User: The target is adenosylmethionine decarboxylase from Bacteroidales.

Target sequence: MKHRFKGSHILAEFYGISNTNDDKDSLKLCLENCCEQARLTLMKFDHVVFPNGGYTAFALLAESHISIHTYPEYRSIFLDVFTCGDADTMKIIDLLSDYYQPEEKQIKVIERGNDNLNMQ

Starting minibinder: SERYAGVTVEQFAFAIEFSFDILAFMLRMIEEAGRPEYDALLAEYDALQEEFAEFEAEDGDDLEAYEEFFEEISVKRDRLSDKANAVLRRMQ

Predicted complex (target, then binder):
Amino acid sequence: MKHRFKGSHILAEFYGISNTNDDKDSLKLCLENCCEQARLTLMKFDHVVFPNGGYTAFALLAESHISIHTYPEYRSIFLDVFTCGDADTMKIIDLLSDYYQPEEKQIKVIERGNDNLNMQ
Amino acid sequence: SERYAGVTVEQFAFAIEFSFDILAFMLRMIEEAGRPEYDALLAEYDALQEEFAEFEAEDGDDLEAYEEFFEEISVKRDRLSDKANAVLRRMQ
Repeated sequence: MKHRFKGSHILAEFYGISNTNDDKDSLKLCLENCCEQARLTLMKFDHVVFPNGGYTAFALLAESHISIHTYPEYRSIFLDVFTCGDADTMKIIDLLSDYYQPEEKQIKVIERGNDNLNMQ
Repeated sequence: SERYAGVTVEQFAFAIEFSFDILAFMLRMIEEAGRPEYDALLAEYDALQEEFAEFEAEDGDDLEAYEEFFEEISVKRDRLSDKANAVLRRMQ
């Protein structure tokens, strides 16, 4: 894998989710499928359940990450996805949209880094 | 395995350490709540840490051994995580 100082950071909010679904195994399967389709390696997945019924989920990829924070009382989640290089980061958002079925989404894309080595 | 093609021993180590840090965070919440399950969960966590340390001392630079260990330790770690989350759910 070529090491490039370039990445795409997506900050997303999903609204109007009927069920934020804290079934660890189903979300893990979804993220495994996301990574397979995006040709990313999922190294580790887990979630932490909080007393208020929400959860925070973490997916560590070989050189990147996904985080999900649920707020069932707002029928909403925050998604934070960073991928290195030219990986199709929006694909991950699209597949998570199929999983959570939100009524509305807000998405910000931030391109990061510069892999142009000719600075003369 | 083709699943982890290109993954280094350092990346495997980081993934294990990351997953143990999540367990430690869950254990701190359980401890702060005064839960009676804490001592048993901590003992399991400490045993996992010792198993990892022993692996690193013996085989920590052998990539094929690392991938096999990563799969095996992950099953044990995930079982402990499920136990910790079950306690956290009872605190709701």

Advisor: All structures and binding outcomes here are computed predictions, with no experiment behind them.

User: What does F70L+R89A do to the binder?

Advisor: This mutant ranks lower. In the parent sequence, helix 3 rests F70 against the target's M43 and K44, while R89 forms a salt bridge with target D22 and touches V49. The mutant cannot be placed reliably, so either lost side chain could be responsible.

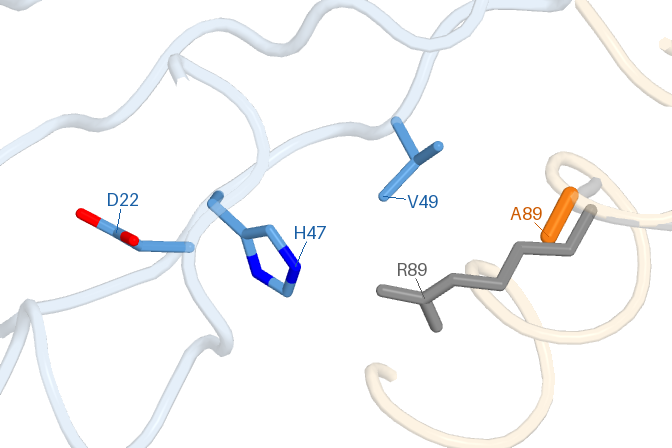
R89A near target D22, H47 and V49, with the old side chain gray, the new one orange and target residues blue. Each close-up shows one of several predicted models, with close polar atoms joined by dashes; the text counts only contacts that most of the models share.

User: What about S81N+Q92L?

Advisor: The predicted effect is strongly negative. S81 in helix 3 hydrogen-bonds to target D46, and the terminal Q92 lies against target F50 and P51, bonding to the F50 backbone. Asparagine is bulkier than serine and leucine's side chain cannot hydrogen-bond, but with no dependable pose these explanations remain guesses.

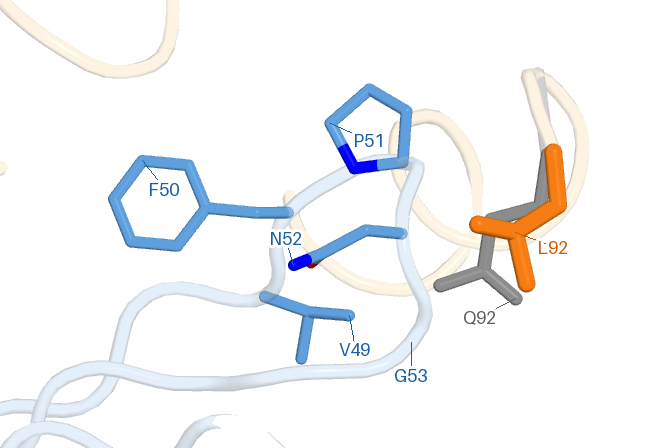
Q92L beside target V49 through G53.

User: And F18L alone?

Advisor: It is predicted to weaken binding. F18 in helix 1 sits against the target's F58 and L60. The mutant's placement is uncertain, but this hydrophobic patch probably needs the broad aromatic ring more than leucine's smaller surface.

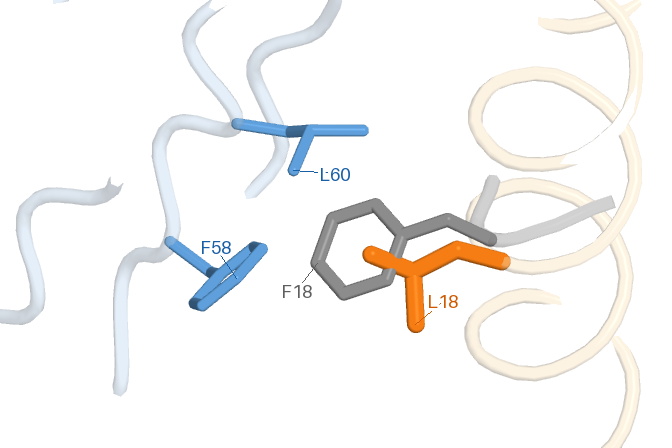
F18L with target F58 and L60.

User: How does N85S fare?

Advisor: It ranks about the same, so the parent sequence stays. N85 in helix 3 hydrogen-bonds to target H47 and to the backbone of H47 and V49, whereas serine only grazes H47. Those bonds apparently matter less than the structure suggests.

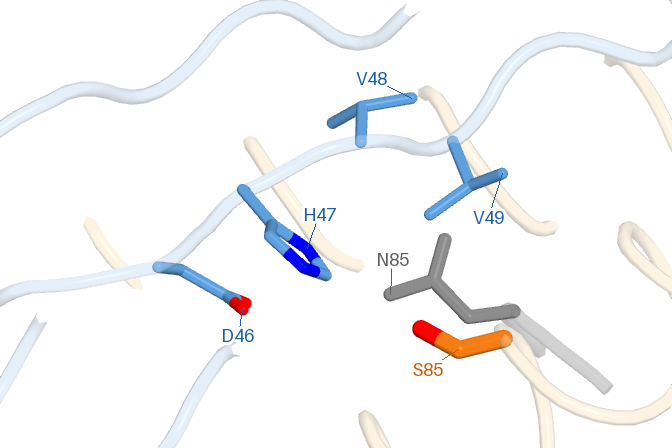
N85S alongside target D46 through V49.

User: What happens with F14T+N85L?

Advisor: The mutant ranks far lower. F14 in helix 1 loses the ring that covers target L60, and a nonpolar leucine replaces the N85 that bonds to the target's backbone. Leucine might cover polar groups without satisfying them, but there is no trustworthy pose, and neither mutation is isolated.

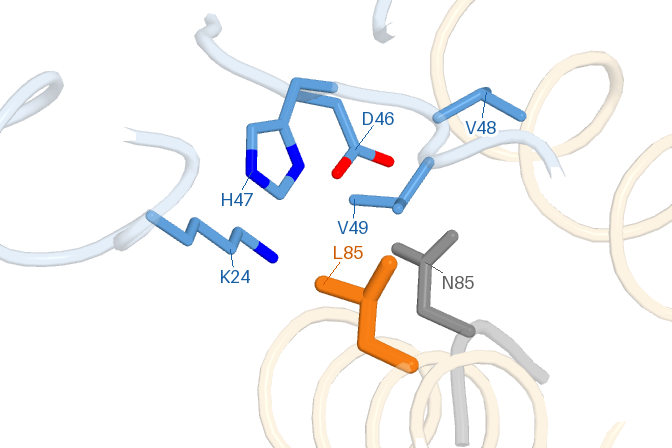
N85L near target K24 and D46 through V49.

User: What is the effect of R3Y+Q11E?

Advisor: The predicted effect is neutral. In the binder's opening loop, position 3 trades a salt bridge with target E32 for contact with T41 and a hydrogen bond to the L42 backbone. In helix 1, E11 loses glutamine's bond to the target's A62 backbone and only brushes M43 and A62. Gains and losses may cancel.

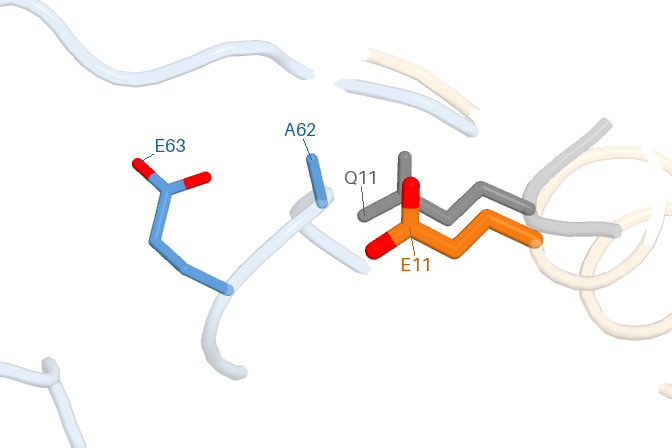
Q11E next to target A62 and E63.

User: How about F25L+D82E?

Advisor: This pair is predicted to weaken binding. F25 in helix 1 spans target V48 and F50, while leucine scarcely reaches V48, although binder M29 now contacts it. In helix 3, the longer E82 keeps the charge but loses the salt bridge to target K24. Either loss could explain the drop.

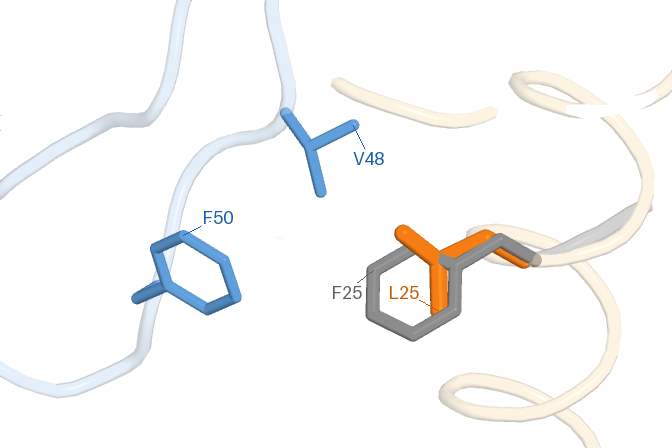
F25L with target V48 and F50.

User: What does E10P+R77Q give?

Advisor: It ranks higher and becomes the parent sequence. R77 in helix 3 forms a salt bridge with target D46, but also holds its positive charge near target K24 and K44. Neutral Q77 hydrogen-bonds to K44 instead. Binder F18 and S19 gain contacts with K44, and D78 switches its salt bridge from K44 to K24. Relief of repulsion is a plausible cause, though P10, early in helix 1 and without lasting target contact, may contribute.

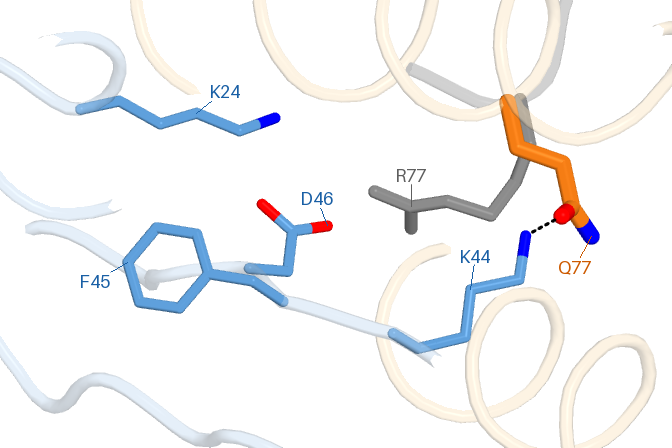
R77Q among target K24, K44, F45 and D46.

User: And V9P+A15V on that background?

Advisor: The predicted effect is negative. In helix 1, V15 adds target K44 to alanine's contact with M43, and neither residue at position 9 engages the target. Binder D78 regains K44, but R3, F14 and F18 lose target E32, L60 and K44, respectively. Adjacent prolines may distort the start of the helix.

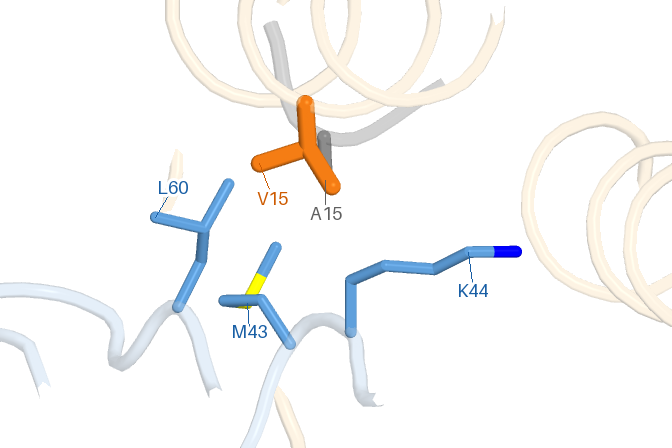
A15V near target M43, K44 and L60.

User: What about S19D+Q92M?

Advisor: The ranking is essentially unchanged, so neither is kept. D19 in helix 1 replaces serine's hydrogen bond to target K44 with a salt bridge, while approaching the like-charged D46. M92 lies along target F50, P51 and G53 but loses the bond to the F50 backbone. The mutations could be offsetting each other.

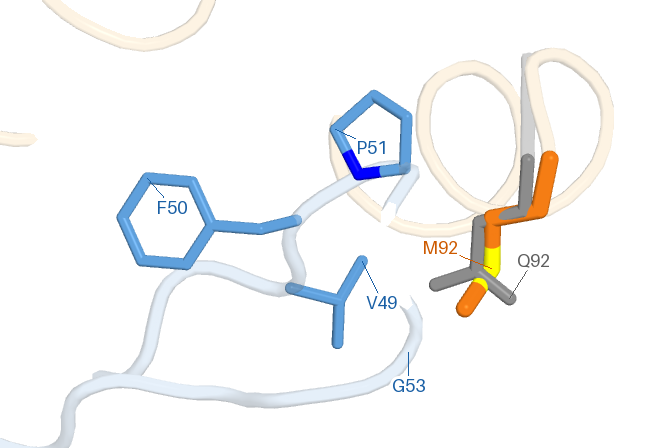
Q92M with target V49, F50, P51 and G53.

User: How does Q11W do?

Advisor: It ranks lower. Tryptophan leans against target L60 but gives up glutamine's hydrogen bond to the A62 backbone. Since the earlier E11 mutant loses that bond without a net penalty, the bulky ring may itself suit this target loop poorly.

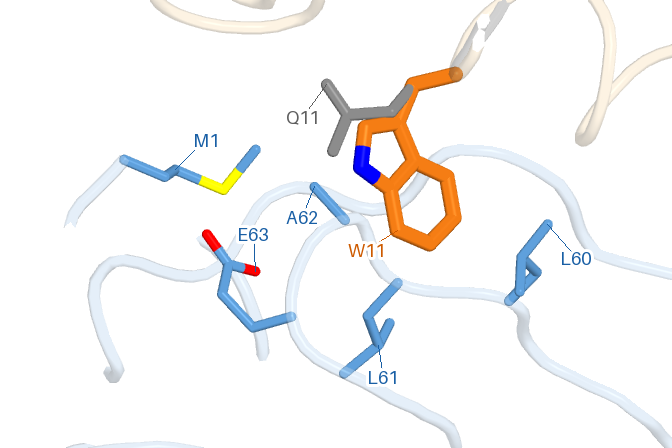
Q11W near target M1 and L60 through E63.

User: And Q11Y+R89F?

Advisor: These are predicted to weaken binding greatly. Y11 contacts target M43, L61 and A62, with its hydrogen bond now going to the L61 backbone. F89 still touches target V49 but loses arginine's salt bridge and backbone hydrogen bond with D22, and binder L88 comes off V49. The added aromatic surface does not appear to repay the lost polar contacts.

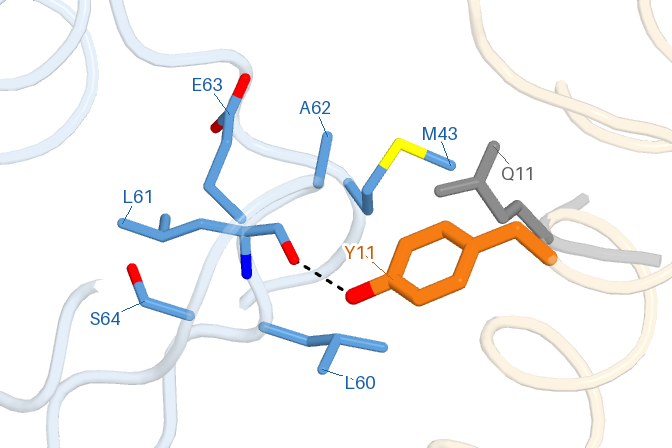
Q11Y beside target M43 and L60 through S64.

User: What follows from V7A+F12N?

Advisor: The mutant ranks lower. V7 in the opening loop and F12 in helix 1 both nestle against target M43. Alanine no longer reaches it, asparagine hardly does, and binder Y4 slips off it too. Losing this hydrophobic cover is the likely cost, though each mutation's share is unknown.

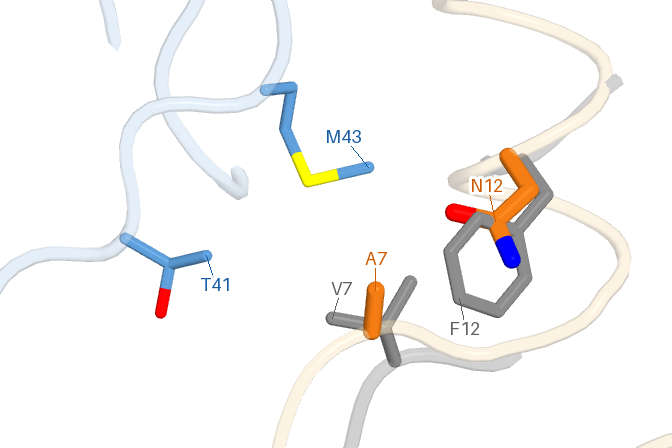
V7A and F12N with target T41 and M43.

User: What does D82Y+R89Q do?

Advisor: Its predicted effect is negative. Helix 3 loses its salt bridges from D82 to target K24 and from R89 to target D22. Tyrosine finds no stable partner, and glutamine keeps only the contact with V49. Charge pairing seems useful here, although neither position is tested alone.

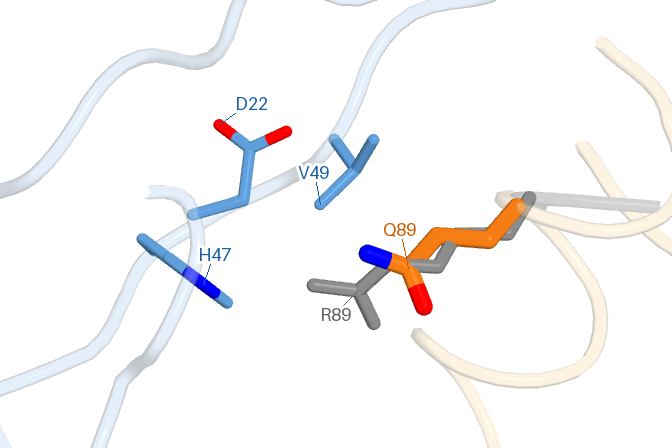
R89Q near target D22, H47 and V49.

User: What about S19D by itself?

Advisor: It is predicted to strengthen binding and joins the parent sequence. Aspartate turns the hydrogen bond with target K44 into a salt bridge, which apparently outweighs repulsion from target D46. Binder S81 also gains a hydrogen bond to target K24. This suggests that Q92M cancels the benefit in the earlier pair.

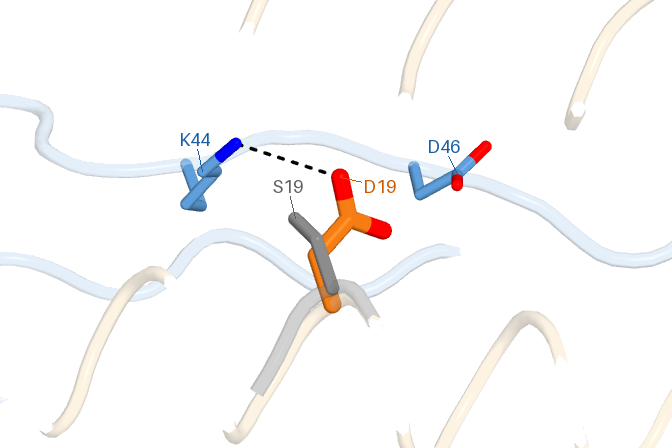
S19D with target K44 and D46.

User: How does F14D+A15V compare?

Advisor: It ranks higher, and both mutations are carried forward. D14 gives up phenylalanine's contact with target L60, but V15 now reaches L60 as well as M43 and K44. Binder Q11 shifts its hydrogen bond from target A62 to E63, and R3 bonds to the L42 backbone. Valine may fit better without the neighbouring ring. Since A15V ranks lower with V9P, and F14T far lower with N85L, the credit belongs to this combination.

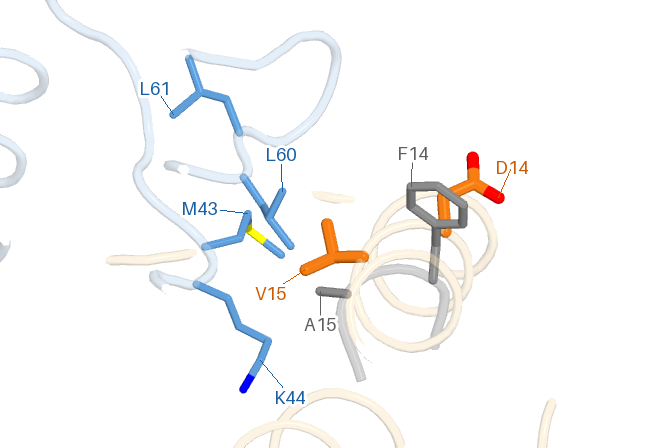
F14D and A15V near target M43, K44, L60 and L61.

User: And E68A?

Advisor: It makes no appreciable difference to the ranking and is not kept. Position 68 in helix 3 has no persistent target contact as either glutamate or alanine, which fits that result.

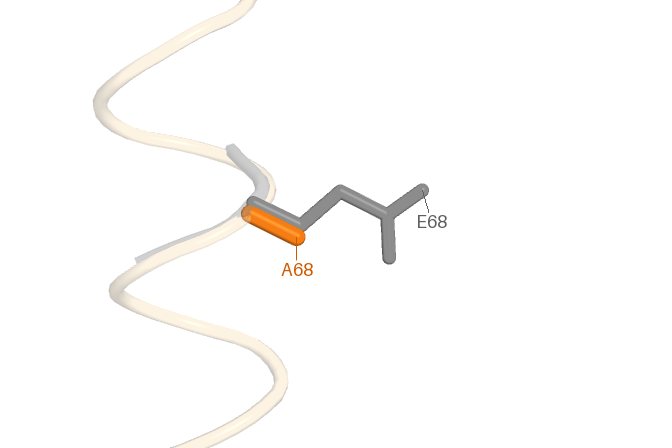
E68A, with no target residue close enough to draw.

User: Which design is best overall, and what does this target want?

Advisor: The best carries E10P+F14D+A15V+S19D+R77Q. It ranks far higher than the start, with a confidently predicted interface.

Final sequence: SERYAGVTVPQFADVIEFDFDILAFMLRMIEEAGRPEYDALLAEYDALQEEFAEFEAEDGDDLEAYEEFFEEISVKQDRLSDKANAVLRRMQ

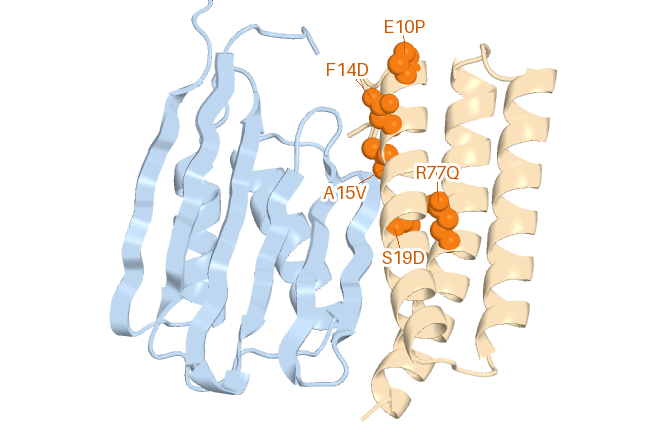
The final complex, with the target pale blue, the binder pale orange and side chains that differ from the start as orange spheres.

The predictions favor hydrophobic coverage of the target's strands. Binder Y4, V7, F12, V15 and F70 surround target M43; F18 covers target F58 and L60, with I22 beside F58; and F25, M26 and M29 cover target V48 and F50. The case for a large ring is clearest at position 18, while position 14 can lose its ring when paired with V15.

Around the target's lysines, they favor acidic or neutral polar residues: binder D19, S74 and D78 at K44, D82 at K24, and glutamine over arginine at 77. Binder S81 bonds to target D46, while position 85 tolerates serine in place of asparagine. R89 and Q92, which end up against target V49 and P51, seem worth keeping, though that evidence comes from paired mutations.

The predictions argue against large aromatics at position 11, smaller side chains at 18 and probably at 7, 12 and 25, and possibly a proline at 9 next to P10.